Target, lysozyme: MIKESLLAFIIGLEGFSSCAYLDVSQYSNGFGTKAANRWECISKTEAKSRMVKHLQEDSKHVLSLHPHATQNEHDALVSFCYNAGREGCAKTVKLVAQGKKDAAAWVMKNKINKGTKAEAGHRKRRTLEIALLNKKEEKKNFTCIYQEYS

Starting minibinder, 91 residues: NSYGMSLEERIFFIEALADFVLDAAEEDPDNWEEFLEFFLDTSKKALEGFGDDDDDDDDDDDEDDEEIQKFIKKMYKELKKKLKKIKKKKQ

Modelled complex:
């Protein structure tokens, strides 16, 4: 259900912090999940466990609203829900399920915590998530480079 | 953790990530620099984040790390060149 490529994508977006930091309106640690309190420090192993559990719940939420999601749609929406929250992403997921990706992207572009220090990072993240949402069937553009490596 | 990737799996992931970044730039060429930054940061984290650090260290990791860093640098240069080309075409 949760692919290694999605895990890597989320880790790239979230980064790692062992100890809690103030994240807009909550304390977070690990790979961007809620900390138990402002002093909590966790290992990478615990952080990964929390991330995977959260992503599994987000995946269930996405698929409950969009059961025929493509892998790219699923992964983009799960990343968005992970960051914006289940309630905060539900409208977007429904729009994608209706084939209204332009409207969904518009909603996503406005979920950037405007006016906070998180805005710039969220703006970059939404751009990447929208690109994944709209990604066509996979084409391999770098296979030649890999052949030289082997 | 238990999702540790072999050298070959890390290479495959980095190639897939570069392909994704190119696709993203086709959709949004003005943000190509941010996509390139994401590629580099995420590739570095793939070096760090998926191998469980069990108590026994393995010398093979040092050799793999050198090979993967060389590969990331090569891919970064090629990706940057392609991203700039995409930006020019979309102007």
């Amino acid at each position: 259900m949760i692919k290694e490529s999605l895990l890597a994508f989320i880790i790239g977006l979230e980064g790692f912090s062992s100890c809690a930091y103030l994240d807009v309106s909550q304390y977070s640690n690990g790979f961007g999940t809620k900390a138990a309190n402002r002093w909590e420090c966790i290992s990478k192993t615990e952080a990964k466990s929390r991330m995977v559990k959260h992503l599994q719940e987000d995946s269930k939420h996405v698929l409950s609203l969009h059961p025929h999601a493509t892998q790219n749609e699923h992964d983009a929406l799960v990343s968005f829900c992970y960051n914006a929250g289940r309630e905060g992403c539900a409208k977007t997921v429904k729009l994608v399920a209706q084939g209204k990706k332009d409207a969904a992207a518009w909603v996503m572009k406005n979920k950037i915590n405007k006016g906070t220090k998180a805005e710039a990072g969220h703006r970059k993240r939404r751009t990447l998530e929208i690109a994944l949402l709209n990604k066509k069937e996979e084409k391999k553009n770098f296979t030649c480079i890999y052949q030289e490596y082997s | 953790n238990s999702y540790g990737m072999s050298l070959e799996e890390r290479i495959f992931f980095i190639e897939a990530l570069a392909d994704f970044v190119l696709d993203a730039a086709e959709e949004d060429p003005d943000n190509w620099e941010e996509f390139l930054e994401f590629f580099l940061d995420t590739s570095k984290k793939a070096l760090e984040g998926f191998g469980d650090d069990d108590d026994d260290d393995d010398d093979d990791d040092d050799e793999d790390d050198e090979e993967i860093q060389k590969f990331i640098k090569k891919m970064y240069k090629e990706l940057k060149k392609k991203l700039k080309k995409i930006k020019k075409k979309k102007q």

The site considered here is mostly helical and combines two stretches of the target, Glu4 to Gly15 and Lys124 to Lys135, with Phe31, Lys44 and Lys48. All structures and outcomes are computed predictions, untested by experiment. Each candidate is compared with the reference, the best design so far. Initially this is the starting minibinder, which the prediction cannot place on the target with confidence. Swaps always refer to the binder.

The first candidate, F50G, removes an aromatic side chain with no established target contact from helix 2. Versus the reference, it is predicted to bind about equally well. Its placement remains uncertain.

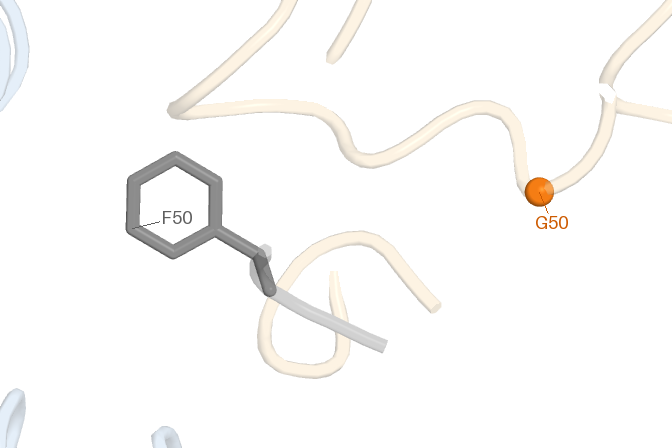
F50G, with no target residue near enough to draw; close-ups show old side chains in gray, new ones in orange and target residues in blue. These views use one predicted model apiece and draw its polar contacts as dashes; the discussion ignores those that don't recur across predictions.

L7Y replaces a helix 1 leucine that likewise has no known partner. The swap leaves predicted affinity essentially unchanged, and the tyrosine finds no reliable contact.

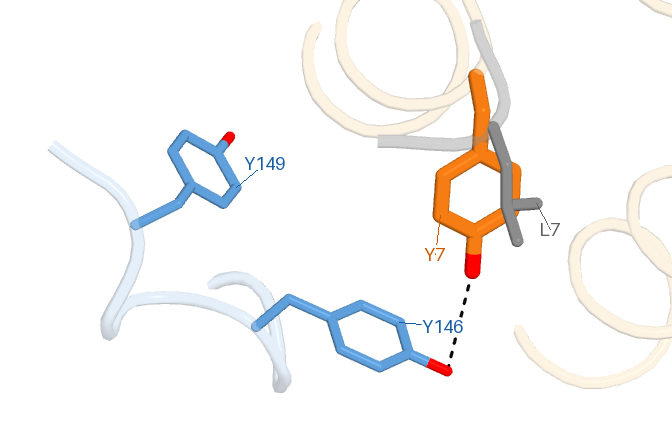
L7Y with target Tyr146 and Tyr149.

N31K puts a positive charge in place of a loop asparagine with no assigned contact. In the prediction, this form performs on a par with the reference, again without a settled position.

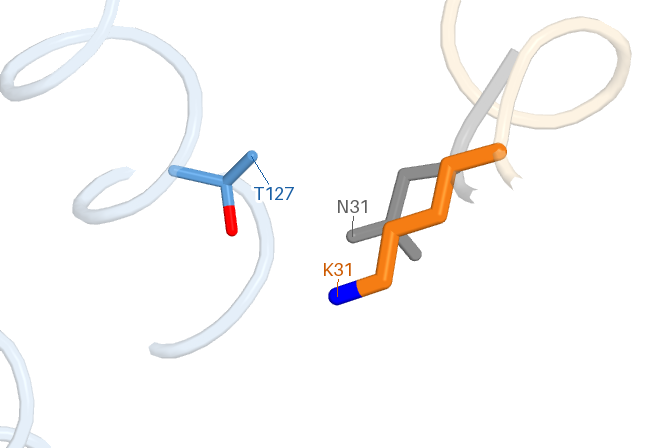
N31K with target Thr127.

I11V/E27M shortens an isoleucine and replaces a glutamate, both in helix 1 and without defined partners. With these swaps, the binder's hold is expected to stay much the same. No dependable interface forms.

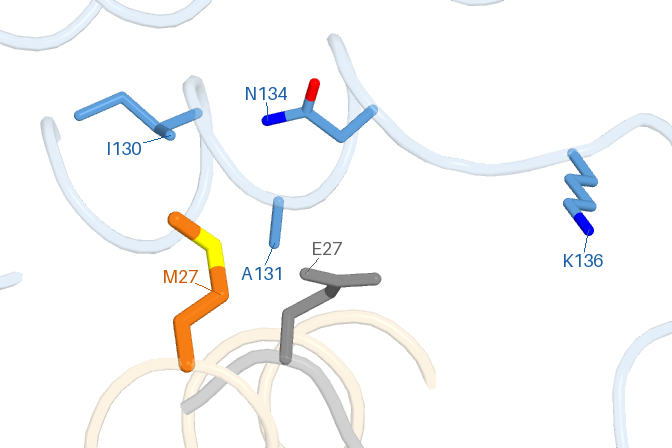
E27M with target Ile130, Ala131, Asn134 and Lys136.

K82L exchanges a helix 3 lysine, with no known contact, for leucine. The variant is modelled as neither stronger nor weaker. The added hydrophobic surface does not anchor it.

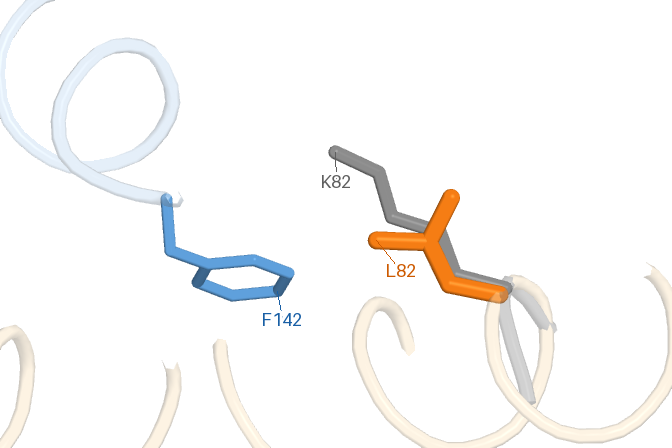
K82L with target Phe142.

S43T/M75V introduces β-branched residues in helices 2 and 3, where neither original has an established partner. Predicted binding is about equal to the reference's, and the docking stays ambiguous.

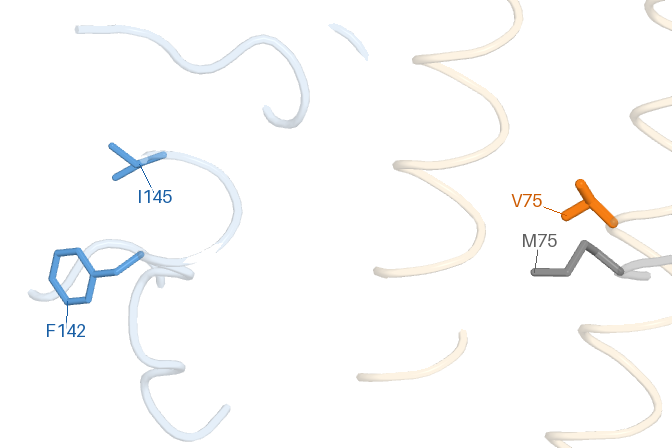
M75V with target Phe142 and Ile145.

D19E/E67V lengthens an acid in helix 1 and removes one from helix 3, neither with a defined contact. Computed affinity hardly moves, and neither new residue has a trustworthy position on the target.

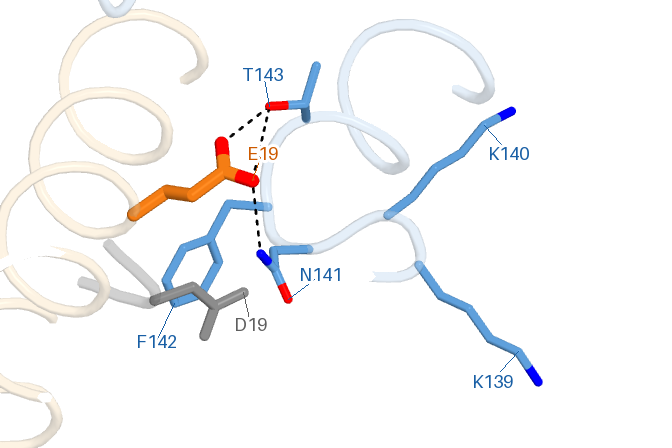
D19E with target Lys139 through Thr143.

E27M/E67V replaces two glutamates of unknown contact with hydrophobic residues. This form is predicted to perform on a par with the reference, and its binding mode is unresolved.

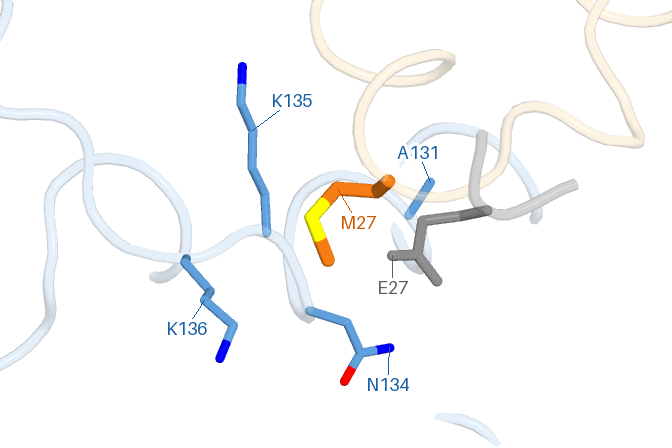
E27M with target Ala131, Asn134, Lys135 and Lys136.

L7M/F50G pairs a flexible methionine in helix 1 with glycine in helix 2, again at positions lacking known partners. The expected hold stays about the same, with no convincing placement.

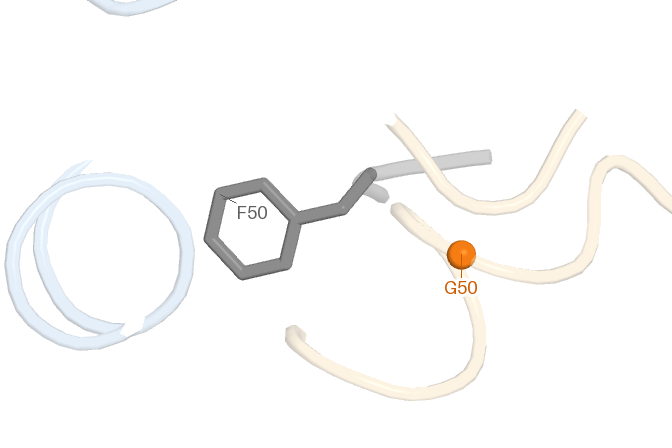
F50G, with no target residue close enough to show.

E37Y puts an aromatic ring in place of a helix 2 glutamate with no assigned contact. The variant is computed to be neither stronger nor weaker, and no interface can be trusted. The starting design is still the reference.

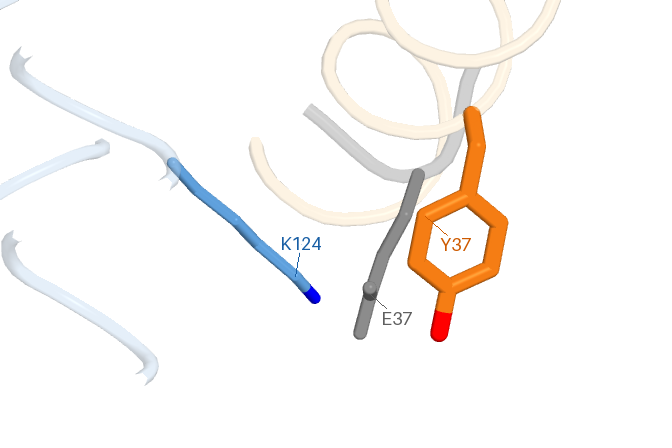
E37Y with target Lys124.

E27M/K45N removes a negative charge from helix 1 and a positive one from helix 2, neither with an established partner. Versus the reference, it is predicted to bind better, and both swaps are carried forward. The binder now takes a defined position, with Met27 against target Thr127, Ile130 and Ala131, and Asn45 against target Ile11. Methionine plausibly suits that largely nonpolar patch better than a carboxylate, while asparagine may fit more easily than a long, charged lysine. Neither swap can take sole credit, since E27M made no difference in its earlier pairings and K45N is not tested alone.

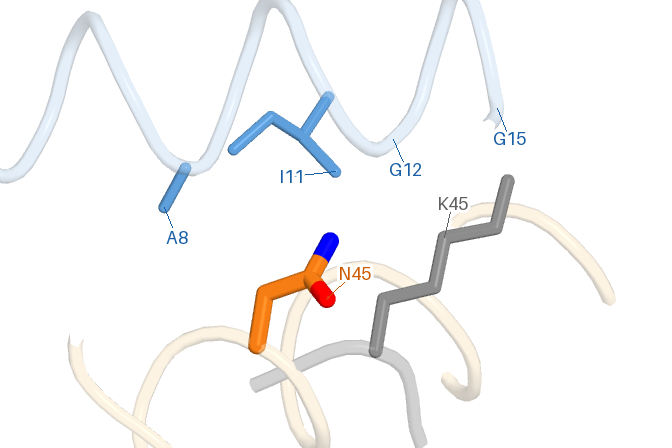
K45N with target Ala8, Ile11, Gly12 and Gly15.

E34N replaces a helix 2 glutamate that rests against target Lys124. The swap sharply lowers predicted affinity and is discarded. The binder no longer docks reliably. A shorter, neutral side chain may lose both packing and electrostatic attraction to the lysine, and asparagine is also a poorer helix former.

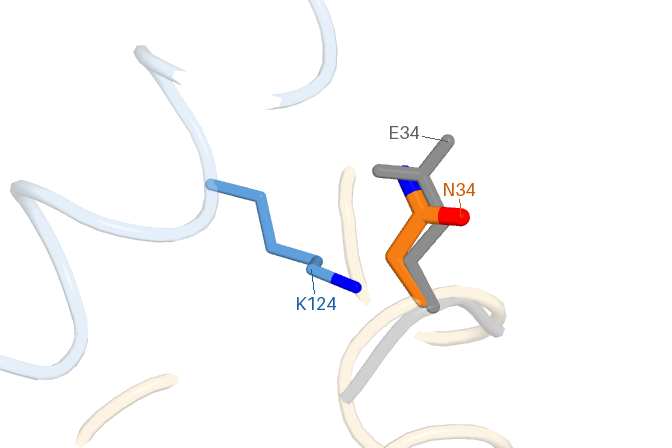
E34N with target Lys124.

F12D/M27E places two acids in helix 1. In the reference, Phe12 only grazes target Ile145, while Met27 lies on target Thr127, Ile130 and Ala131. This form is predicted to perform worse and is set aside. Its placement is again uncertain. Returning a charge to the nonpolar patch is a plausible cause, but losing Phe12 could also disturb the binder's fold, and the two effects cannot be separated.

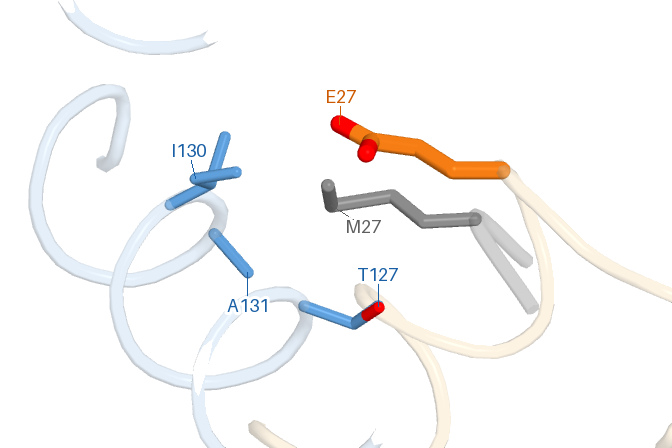
M27E with target Thr127, Ile130 and Ala131.

T42I changes a helix 2 threonine that contacts target Ala8. With this swap, the binder's hold is expected to tighten, and the candidate becomes the reference. The binder shifts, bringing Ile42 onto target Gly12 and Leu13. Binder Asn45 now meets target Gly12 and hydrogen-bonds to its backbone, binder Ala24 reaches target Leu128, and binder Phe50 leaves target Ile11. Glycine leaves an open patch on a helix surface, which the larger, nonpolar isoleucine probably covers better than threonine.

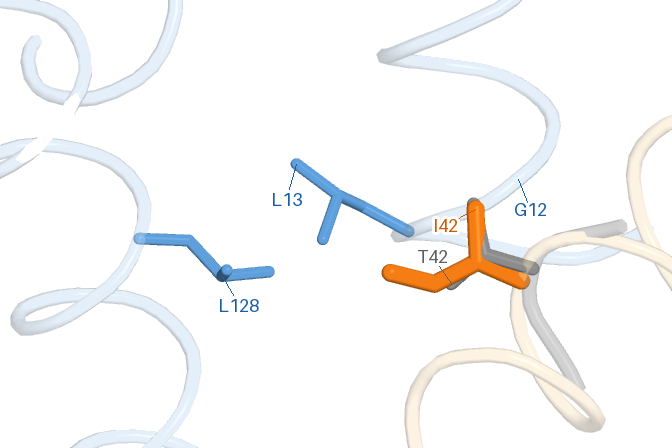
T42I with target Gly12, Leu13 and Leu128.

M27F substitutes a rigid ring for the methionine, which now touches target Ile130 and Ala131. The variant is modelled as the weaker binder, so Met27 stays. Phe27 keeps only the Ile130 contact, and binder Phe13 loses target Phe142. Hydrophobicity alone seems insufficient here, and a flexible chain may follow this surface more closely.

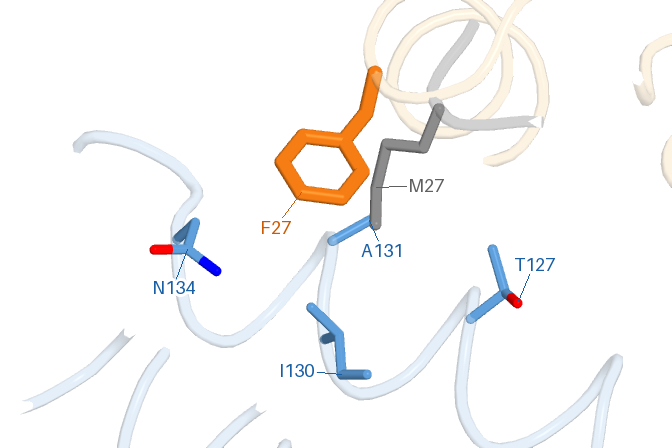
M27F with target Thr127, Ile130, Ala131 and Asn134.

F20I reduces the size of a helix 1 residue that contacts target Phe9, Leu128, Ala131, Leu132 and Phe142. Versus the reference, it is predicted to bind far better, and it is kept. Ile20 touches only Leu128 and Leu132, while neighboring binder Val21 gains contact with Leu128. The ring may have crowded the interface, with the compact isoleucine letting helix 1 sit more snugly. A residue that touches more of the target does not necessarily fit better.

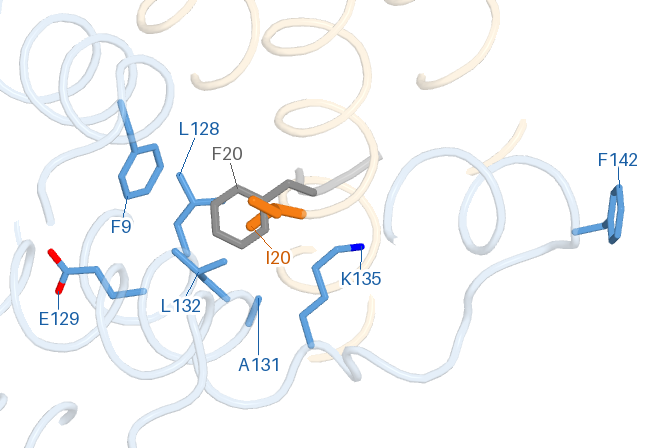
F20I with target Phe9, Leu128, Ala131, Leu132 and Phe142 among the residues drawn.

F50G/G51D alters the end of helix 2 and the following loop. Phe50 lies against target Ala8, and its backbone hydrogen-bonds to target Lys48. The backbone of Gly51 bonds to target Lys44. Together the swaps lower predicted affinity, and neither is kept. Both positions lose steady contact and the binder shifts. Binder Phe13 trades target Phe9 for Ser5, binder Tyr3 leaves target Lys48, and binder Glu9 moves away from the like-charged target Glu4. Binder Ile20 and Asn31 pick up target Lys135 and Lys124, respectively. Losing the ring and changing backbone flexibility could each unsettle this turn. The earlier neutral results with F50G say little, because those designs had no defined interface.

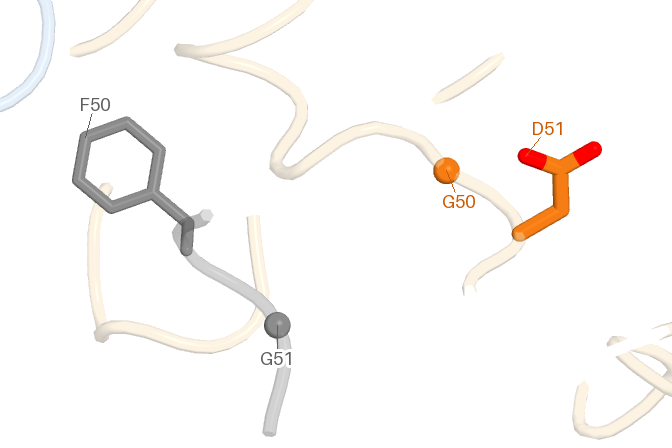
F50G/G51D, with no target residue near enough to draw.

The best design overall is F20I/E27M/T42I/K45N, which has a confidently modelled interface and is predicted to bind far better than the start.

Final sequence: NSYGMSLEERIFFIEALADIVLDAAEMDPDNWEEFLEFFLDISKNALEGFGDDDDDDDDDDDEDDEEIQKFIKKMYKELKKKLKKIKKKKQ

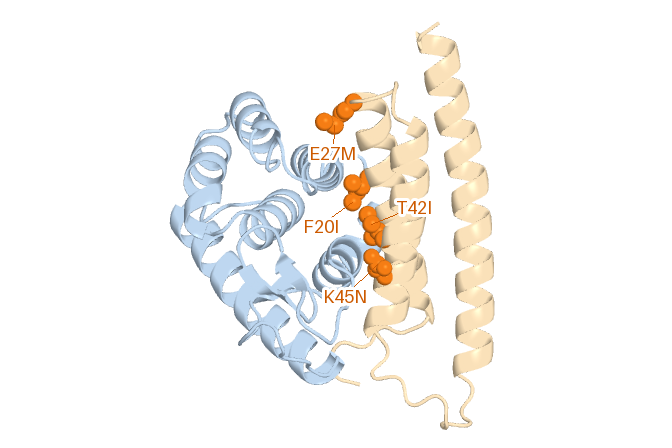
The final complex, with the target in pale blue, the binder in pale orange and side chains that differ from the start as orange spheres.

The predictions favor a binder that covers the target's nonpolar helical surface with side chains of well-matched size. On helix 1, this means a compact aliphatic residue at 20 against target Leu128 and Leu132, and a flexible hydrophobic one at 27 against target Thr127, Ile130 and Ala131. On helix 2, it means isoleucine at 42 over target Gly12 and Leu13. A small polar residue at 45 can bond to the target Gly12 backbone, though its separate contribution is unknown.

Other contacts are modelled but not tested individually in the docked binder. Binder Val21, Ala24, Phe35 and Phe38 cover the region around target Lys124, Thr127 and Leu128, and binder Phe13 meets target Ala8 and Phe9. Binder Asp19 forms a salt bridge with target Lys135, while the backbone of binder residues 48 to 51 bonds to target Lys44 and Lys48. Binder Glu9 remains near target Glu4, a possible repulsion.

The predictions argue against phenylalanine at 20 or 27, acids at 12 and 27 together, and replacing the Phe50–Gly51 pair with glycine and aspartate. They also favor keeping Glu34 over asparagine, even though that glutamate is not among the final design's contacts.